# Mutating a nanobody against a MarR family regulator

The target is a MarR family winged helix-turn-helix transcriptional regulator from Commensalibacter.

Target sequence: MNDKLSSIVKQSAKKQFRLTVRQFAIMTMVYMDGIEDSTGYYANDLNLSRADVCKALNRLEEIHLVKREKHLCDDRKIKVTKTDTGIQYMRNIGAIH

Starting nanobody, numbered sequentially along the chain: EVQLVESGGGLVEAGGSLRLSCVASGLTSNIGIMAWFRQVPGQEREFVSHIIVILDRTYYADSVKGRFTISRDNAKNAMYLQMNELKPDDTAVYYCAAVRVNLIGGLLDFGRIFWGQGTQVTVSS

Here is the predicted structure of the unmutated complex.
């Protein structure tokens, strides 16, 4: 395993990557509810502005806990998807198995 | 340090019901997640249900949705699993789990997972 990949895994596995309640709520929607959807969906469900959700998603993607991908059938749509790092994070805190 | 003690397991006929209890003691004021897992010998522990206390949300494995109900009694530091319409496939050792959480500068700080010793549930056909 190269040094760059090993460093990313170490950072992502550390519980010192702490989240705000908003960021954690999005993680529960993605990883527990299985909702891999657009910014608008999370904004409506959490009763937050799209800007607030976007800010939370930017941070989550920066630390590799989610990924944003283009929708297969509509290039204008971006959906949030799971990552291996995000799965491991949620397992480490006992939120999923 | 958190100590968890499960109770309420036993032998029950298929279609029957059981209610499991998990009582937490020790440093329990900031428990943020409480969960039930189950394990059949030779297999990995399987998620059953949990309460995400800090979000006031409950979740269930697909295999138990509609049959099992998780609840909590804050005053008693207790969590319960009401298991209805039990099937032989529900036979397992059921474990209670808990995770403490602190809020530090607006950020969630999750602790380690604490486990109970388990209680046996056996469902006969």
């Amino acid at each position: 395993m190269n040094d760059k990949l090993s460093s990313i895994v170490k950072q992502s596995a550390k519980k010192q990557f702490r989240l705000t309640v908003r960021q954690f709520a999005i993680m529960t929607m993605v990883y527990m509810d299985g909702i891999e959807d657009s910014t608008g969906y999370y904004a409506n469900d959490l009763n937050l502005s799209r800007a607030d959700v976007c800010k939370a998603l930017n941070r989550l993607e920066e630390i590799h806990l989610v990924k944003r991908e283009k929708h297969l059938c509509d290039d204008r749509k971006i959906k949030v998807t799971k990552t291996d790092t995000g799965i491991q994070y949620m397992r480490n805190i006992g939120a999923i198995h | 340090e958190v100590q968890l003690v499960e109770s309420g397991g036993g032998l029950v006929e298929a279609g029957g019901s059981l209610r499991l209890s998990c009582v937490a003691s020790g440093l329990t004021s900031n428990i943020g997640i409480m969960a039930w897992f189950r394990q059949v010998p030779g297999q990995e522990r399987e998620f059953v249900s949990h309460i995400i206390v800090i979000l006031d949300r409950t979740y269930y494995a697909d295999s138990v949705k509609g049959r099992f109900t998780i609840s909590r009694d804050n005053a008693k530091n207790a969590m319960y699993l009401q298991m209805n319409e039990l099937k032989p496939d529900d036979t397992a050792v059921y474990y209670c789990a808990a995770v403490r959480v602190n809020l530090i500068g607006g950020l969630l700080d999750f602790g380690r997972i604490f486990w109970g010793q388990g209680t046996q549930v056996t469902v006969s056909s």

Every structure and binding effect here is a computed prediction, not a measurement.

## 1. L108V/D109W

We begin in the binder's CDR3, with the starting design as our reference. Leu108 pairs backbones with the target's Leu19 and rests on Val21 and Phe24, while the binder's Asp109 forms a salt bridge with Arg18.

Predicted binding is weaker, and no reliable pose emerges. Valine has less reach and tryptophan has no charge, so either could be responsible.

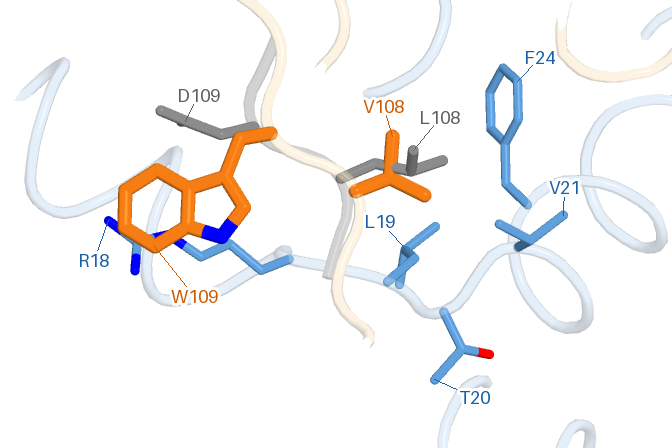
L108V/D109W near the target's Arg18, Leu19, Val21 and Phe24, with old side chains gray, new ones orange and target residues blue. Here and below, any dashes link polar atoms that lie close in one sampled model; the text counts only contacts that most of the models share.

## 2. H50I/Y59W

Over in CDR2, His50 touches the target's Met32 and Ala95 and hydrogen-bonds to the Ala95 backbone. The binder's Tyr59 lies against Met32 and Asp33.

Predicted binding is essentially unchanged, so we keep the reference. Ile50 contacts the target's Phe24 instead, while Trp59 keeps tyrosine's partners and adds a hydrogen bond to Asp33. Gains and losses may cancel.

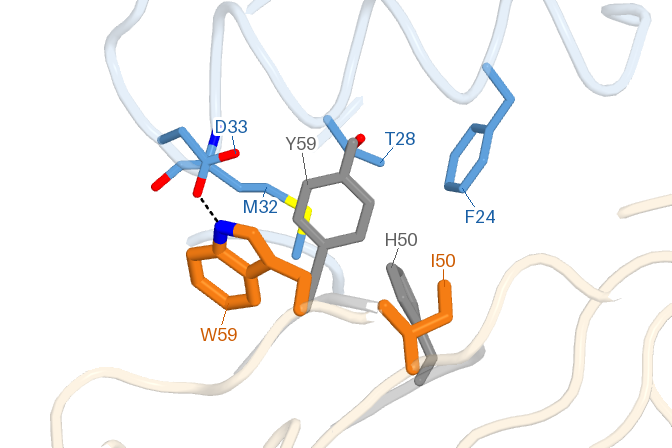
H50I/Y59W beside the target's Phe24, Thr28, Met32 and Asp33.

## 3. L55V/F110Y

Leu55, in CDR2, covers the target's Phe24, Ala25 and Thr28. Phe110, in CDR3, sits against the target's Phe24 and Ile93.

This pair weakens predicted binding and leaves the pose uncertain. Shortening the leucine may loosen the packing, or tyrosine's hydroxyl may suit these greasy neighbors poorly.

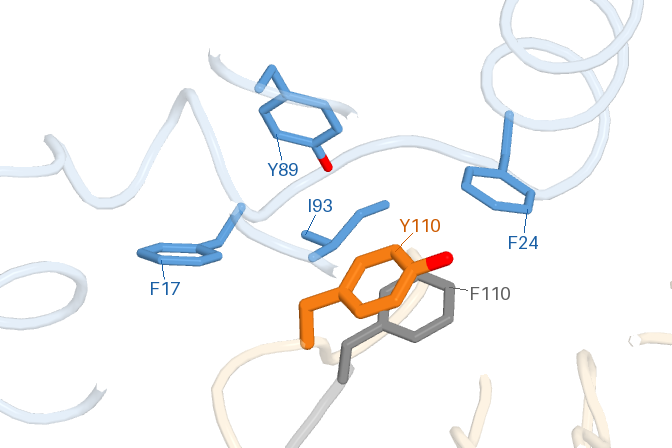
F110Y with the target's Phe17, Phe24, Tyr89 and Ile93.

## 4. T58I/G105D

Neither Thr58 in CDR2 nor Gly105 in CDR3 has any lasting contact with the target.

Predicted binding is stronger, and this design becomes the reference. The pose moves: Asp105 forms a salt bridge with the target's Lys15, and the binder's framework residue Phe37 meets Gly94. Ile58 still has no regular partner. The charge pair is a plausible explanation, though we cannot separate the mutations.

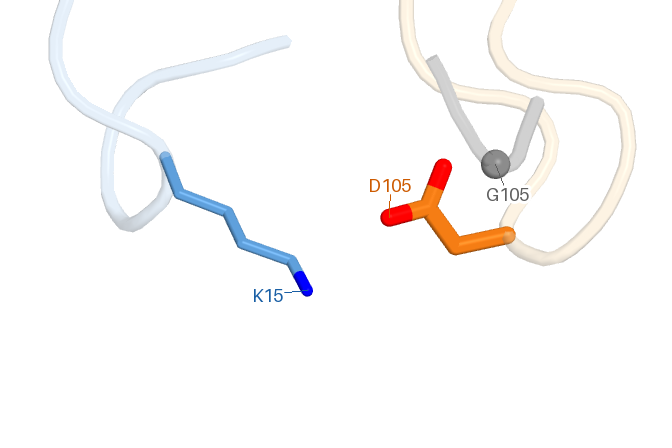
G105D and the target's Lys15.

## 5. R57N/G111H

Arg57, in CDR2, lies along the target's Met29 and Leu46 and forms salt bridges with Asp33 and Asp45. Gly111, in CDR3, only grazes the target's Ala13 and Arg18.

Here predicted binding weakens. Asn57 hydrogen-bonds to the target's Thr28, and His111 contacts Ala13 and Lys14, bonding to the Ala13 backbone. That probably cannot repay the lost salt bridges, which include the one from the binder's Asp109 to Arg18.

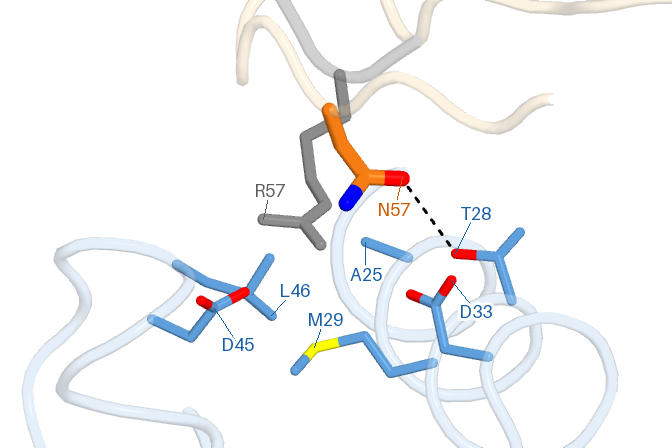
R57N among the target's Thr28, Met29, Asp33, Asp45 and Leu46.

## 6. L108Y/F110I

Now we change two CDR3 residues that share the target's Phe24. Leu108 also contacts Val21 and the Leu19 backbone, and Phe110 also contacts Ile93.

Predicted binding is much weaker, with no dependable pose. Both replacements offer nonpolar surface, which suggests that shape matters too: tyrosine may be too bulky, or isoleucine too short.

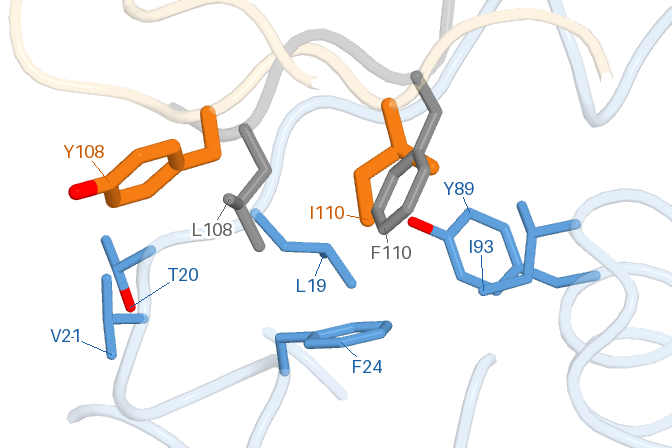
L108Y/F110I near the target's Leu19, Val21, Phe24 and Ile93.

## 7. I54T/I113R

In the current pose, Ile54 of CDR2 just brushes the target's Val21, and Ile113 of CDR3 has no consistent partner.

The result is stronger predicted binding, and we carry both mutations forward. Thr54 remains marginal, but Arg113 lies against the target's Ile93 and hydrogen-bonds to its backbone. Arginine's reach and hydrogen-bond donors may explain the gain, although the threonine could contribute.

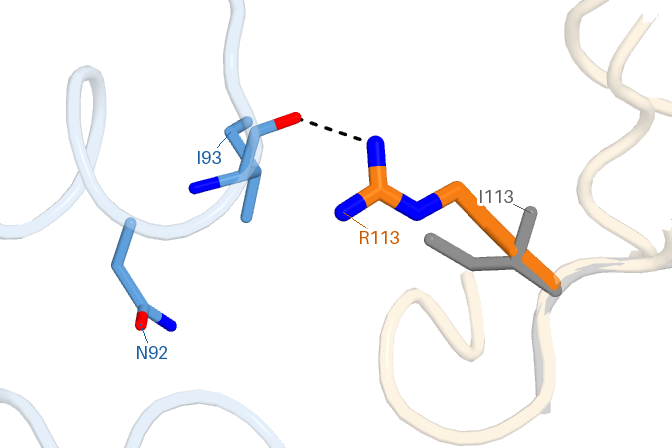
I113R next to the target's Asn92 and Ile93.

## 8. I33T/F110V

Ile33, in CDR1, leans on the target's Phe24. The binder's Phe110 touches that same ring, along with Ile93.

Predicted binding becomes far weaker, and the complex has no trustworthy arrangement. Both mutations trim hydrophobic surface around the target's Phe24, a likely cost.

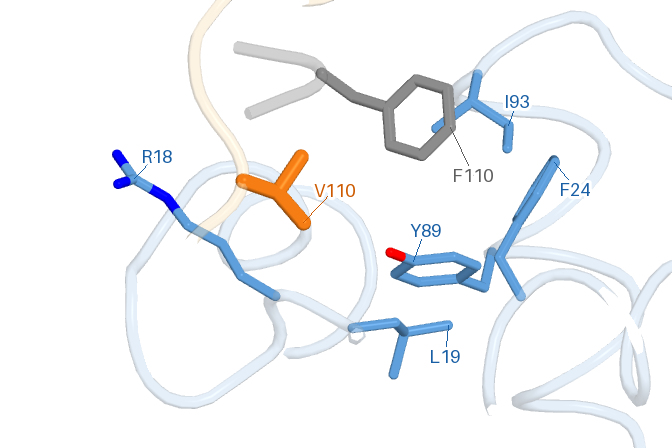
F110V with the target's Leu19, Phe24, Tyr89 and Ile93.

## 9. I52T/L108I

Ile52, in CDR2, contacts the target's Phe24 and Ala25. The binder's Leu108 holds its backbone pairing with Leu19 and touches Val21 and Phe24.

We get much weaker predicted binding and an unresolved pose. Threonine brings a hydroxyl to a nonpolar patch, and isoleucine branches closer to the backbone than leucine does. Either might spoil the fit.

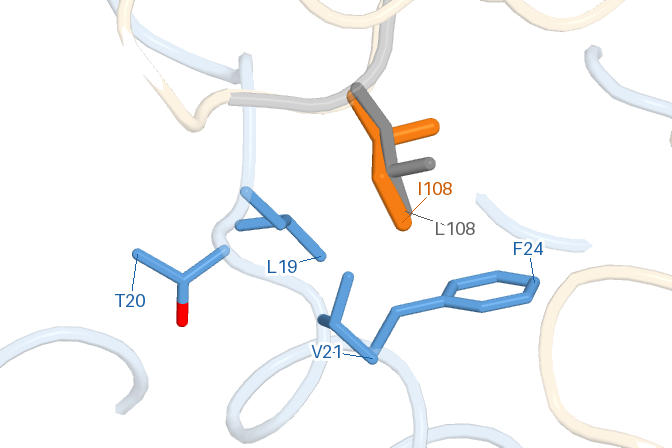
L108I beside the target's Leu19, Thr20, Val21 and Phe24.

## 10. Y59E/G106S

The binder's Tyr59 now hydrogen-bonds to the target's Thr28 and Asp33 and lies over Met32. Gly106, in CDR3, skims the target from Leu19 to Val21.

Predicted binding is weaker. Glu59 keeps the Met32 contact but puts negative charge near the target's Asp33, so repulsion is a reasonable suspect. Ser106 hardly reaches Thr20. The pose also shifts, and the binder's Ile33 leaves Phe24.

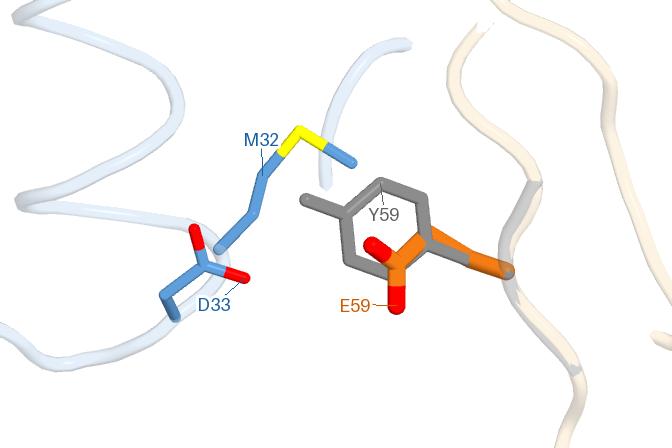
Y59E near the target's Met32 and Asp33.

## 11. Y59I/F110L

Here two binder aromatics become aliphatic: Tyr59, which contacts the target's Thr28, Met32 and Asp33, and Phe110, which contacts Phe24 and Ile93.

Compared with the reference, predicted binding weakens. Ile59 still touches Thr28 and Met32, but its side chain cannot hydrogen-bond. Leu110 keeps Phe24 and loses Ile93. Salt bridges rearrange elsewhere, apparently without making up for these losses.

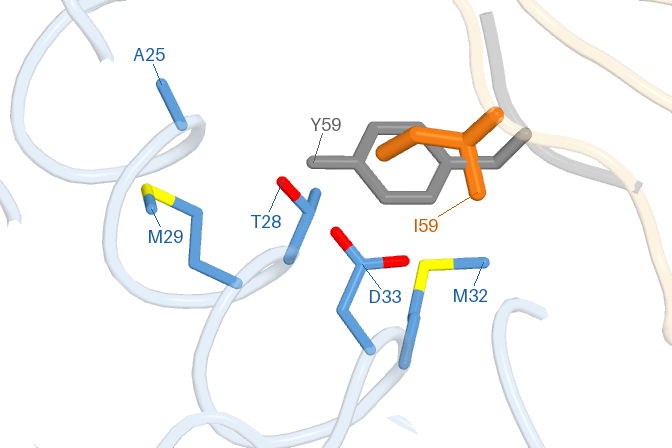
Y59I among the target's Thr28, Met32 and Asp33.

## 12. I52F/D109R

The binder's Ile52 sits on the target's Phe24 and Ala25, and its Asp109 is paired with the target's Arg18.

Predicted binding turns out far weaker. Arg109 sets positive against positive at Arg18. Phe52 spreads over the target's Phe24, Thr28, Met32 and Ala95, but the pose changes, and the binder's Ile33, Phe37 and Phe47 lose contacts. Repulsion, extra bulk or both could be the cause.

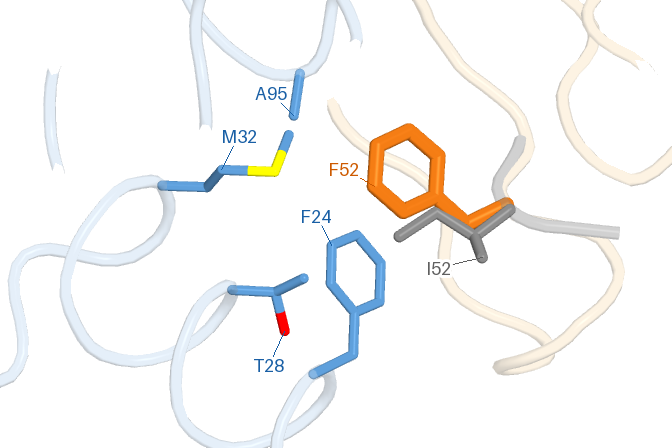
I52F with the target's Phe24, Thr28, Met32 and Ala95.

## 13. Y59N/L107N

Asparagine replaces both Tyr59, with its hydrogen bonds to the target's Thr28 and Asp33, and CDR3's Leu107, which lies along the target's Arg18, Leu19 and Thr20.

Predicted binding strengthens, giving us a new reference. Asn59 retains the Met32 contact and the bond to Asp33. Asn107 still touches Arg18 and Leu19 and adds a hydrogen bond to the Thr20 backbone. Small amides seem to suit these polar partners, though the credit belongs to the pair.

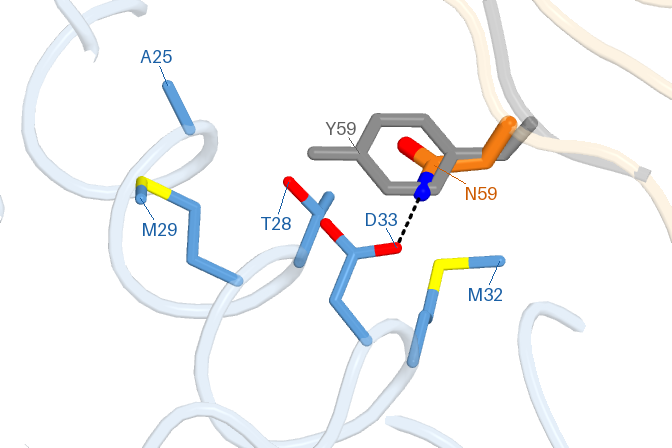
Y59N beside the target's Thr28, Met32 and Asp33.

## 14. T54N/N59M

In CDR2, Thr54 is only just in contact with the target's Val21. The binder's Asn59 touches Met32 and hydrogen-bonds to Asp33.

This design has weaker predicted binding. Asn54 stays peripheral, and Met59 touches both Met32 and Asp33 without the hydrogen bond, which is the likeliest cost. The binder's Phe47 also loses the target's Ala95.

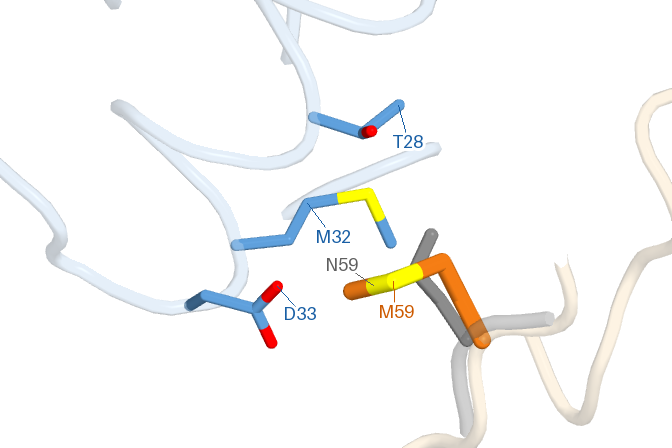
N59M near the target's Thr28, Met32 and Asp33.

## 15. T54L/N102E

Both binder positions are on the fringe: Thr54 grazes the target's Val21, and CDR3's Asn102 grazes Arg18.

Predicted binding is much weaker. Leu54 does settle against Val21, but Glu102 finds no steady partner. The binder shifts, losing contacts from its Ile33, Phe37 and Phe47 to the target's Phe24, Gly94 and Met32, respectively. The local contacts do not explain so large an effect.

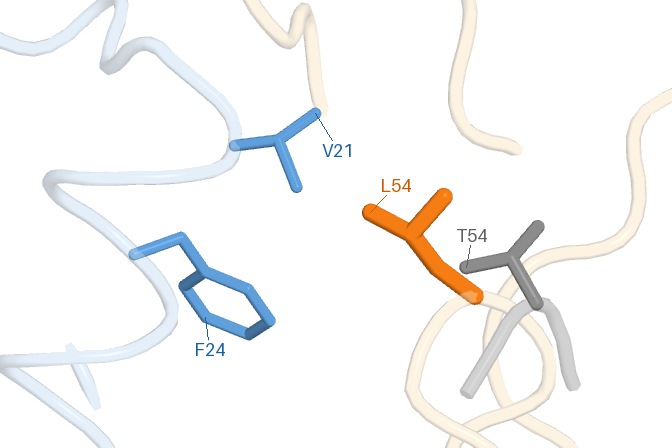
T54L with the target's Val21 and Phe24.

## 16. G106I/L108K

Back in CDR3, Gly106 lightly touches the target's Thr20 and Val21. The binder's Leu108 pairs with the Leu19 backbone and contacts Thr20, Val21 and Phe24.

Far weaker predicted binding follows, without a credible pose. Lysine would bring charge onto a hydrophobic surface, and isoleucine may restrict a loop that needs glycine's flexibility.

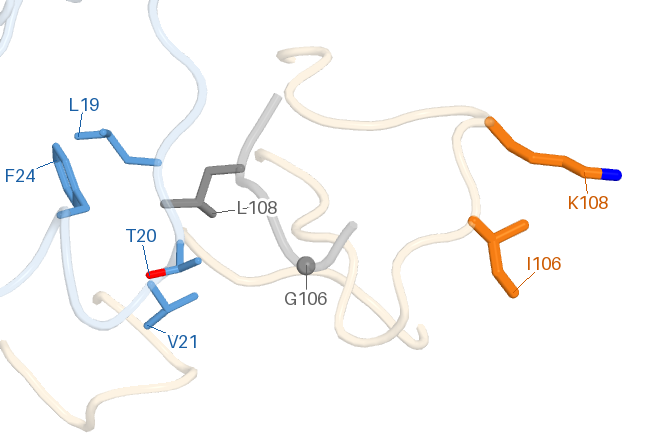
G106I/L108K along the target's Leu19, Thr20, Val21 and Phe24.

## 17. D105G/F110N

The binder's Asp105 now makes its salt bridge with the target's Arg18, while Phe110 still spans Phe24 and Ile93.

Predicted binding weakens sharply, and the pose is undetermined. We remove both a charge pair and an aromatic contact. Since the starting design docks with Gly105, suspicion falls more on Asn110.

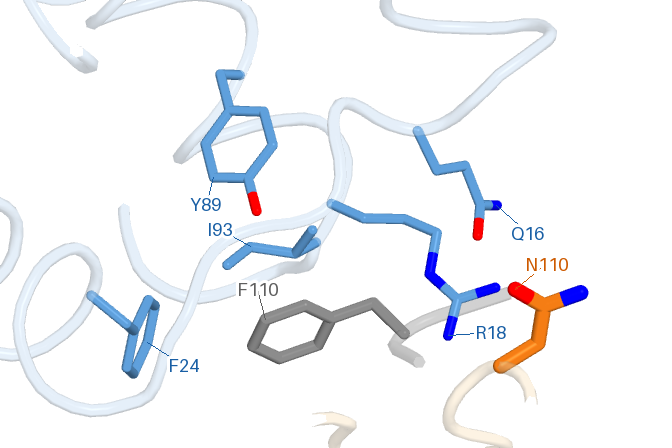
F110N near the target's Arg18, Phe24, Tyr89 and Ile93.

## 18. N107L/D109E

Asn107 of CDR3 contacts the target's Arg18 and Leu19 and bonds to the Thr20 backbone. The binder's Asp109 by now only brushes Arg18.

Predicted binding is far weaker. Leu107 touches Arg18 and Thr20 without the hydrogen bond, and Glu109 barely reaches Gln16 and Arg18. The pose slides, pulling the binder's Ile33 off Phe24. Earlier references tolerate Leu107, so the longer acid or the combination may be involved.

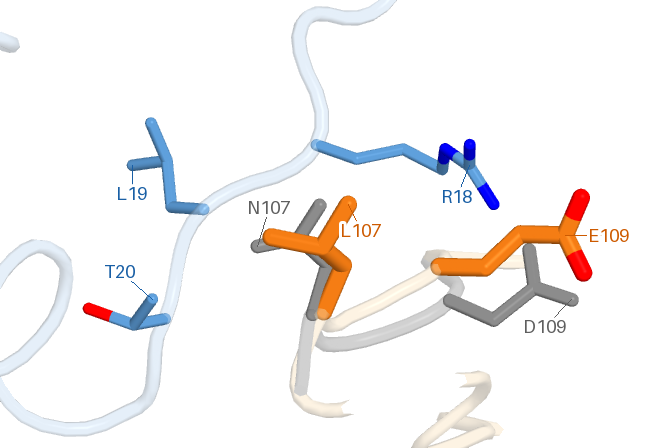
N107L/D109E beside the target's Arg18, Leu19 and Thr20.

## 19. I52L/N59Y

In CDR2, Ile52 rests on the target's Phe24 and Ala25, and Asn59 engages Met32 and Asp33.

The outcome is weaker predicted binding. Yet Leu52 keeps the same partners, and Tyr59 touches Thr28, Met32 and Asp33, hydrogen-bonding to Thr28 as well as Asp33. The contacts do not account for the decline.

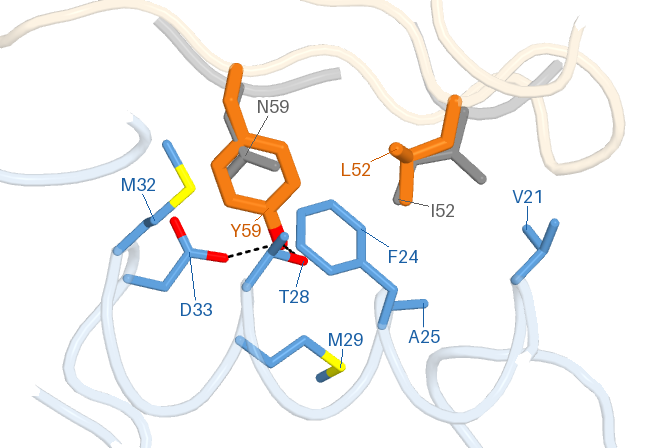
I52L/N59Y with the target's Phe24, Ala25, Thr28, Met32 and Asp33.

## What this target wants

Design 13 is the best overall, carrying I54T/T58I/Y59N/G105D/L107N/I113R. Its modelled interface is confident, and its predicted binding is much stronger than at the start.

Final sequence: EVQLVESGGGLVEAGGSLRLSCVASGLTSNIGIMAWFRQVPGQEREFVSHIIVTLDRINYADSVKGRFTISRDNAKNAMYLQMNELKPDDTAVYYCAAVRVNLIDGNLDFGRRFWGQGTQVTVSS

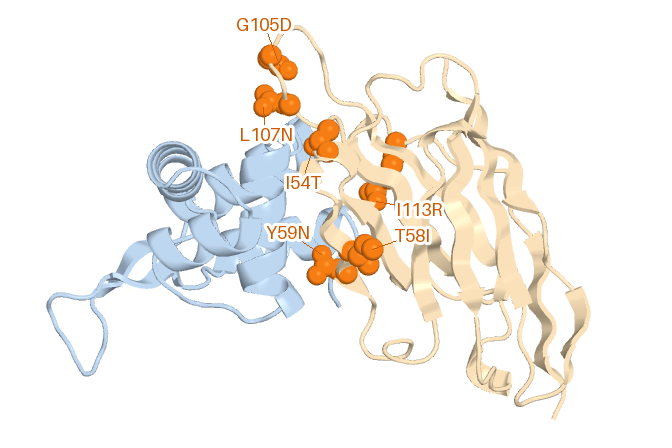
The final complex, with the target pale blue, the binder pale orange and side chains that differ from the start as orange spheres.

The predictions favor a closely fitted hydrophobic core around the target's Phe24, made by the binder's Ile33, Ile52, Leu108 and Phe110, with His50 alongside. Leu108 also pairs backbones with the target's Leu19, and Phe110 reaches Ile93. Every design that changes Leu108 or Phe110 has weaker predicted binding, although each carries a second mutation. Nearby, the binder's Leu55 covers Val21, its Phe37 meets Gly94, and its Phe47 covers Met32 and Ala95.

Around that core, the predictions favor complementary polar groups: the binder's Arg57 at the target's Asp45, Asp105 at Arg18, and Asn59 at Asp33. Hydrogen-bonding side chains also reach the target's backbone, with Asn107 at Thr20 and Arg113 at Ile93.

They disfavor shrinking, enlarging or adding polarity to the core side chains, placing like charges beside the target's Arg18 or Asp33, and putting a purely nonpolar side chain at binder position 59. Even a new contact is of doubtful value when the rest of the interface has to give up its own.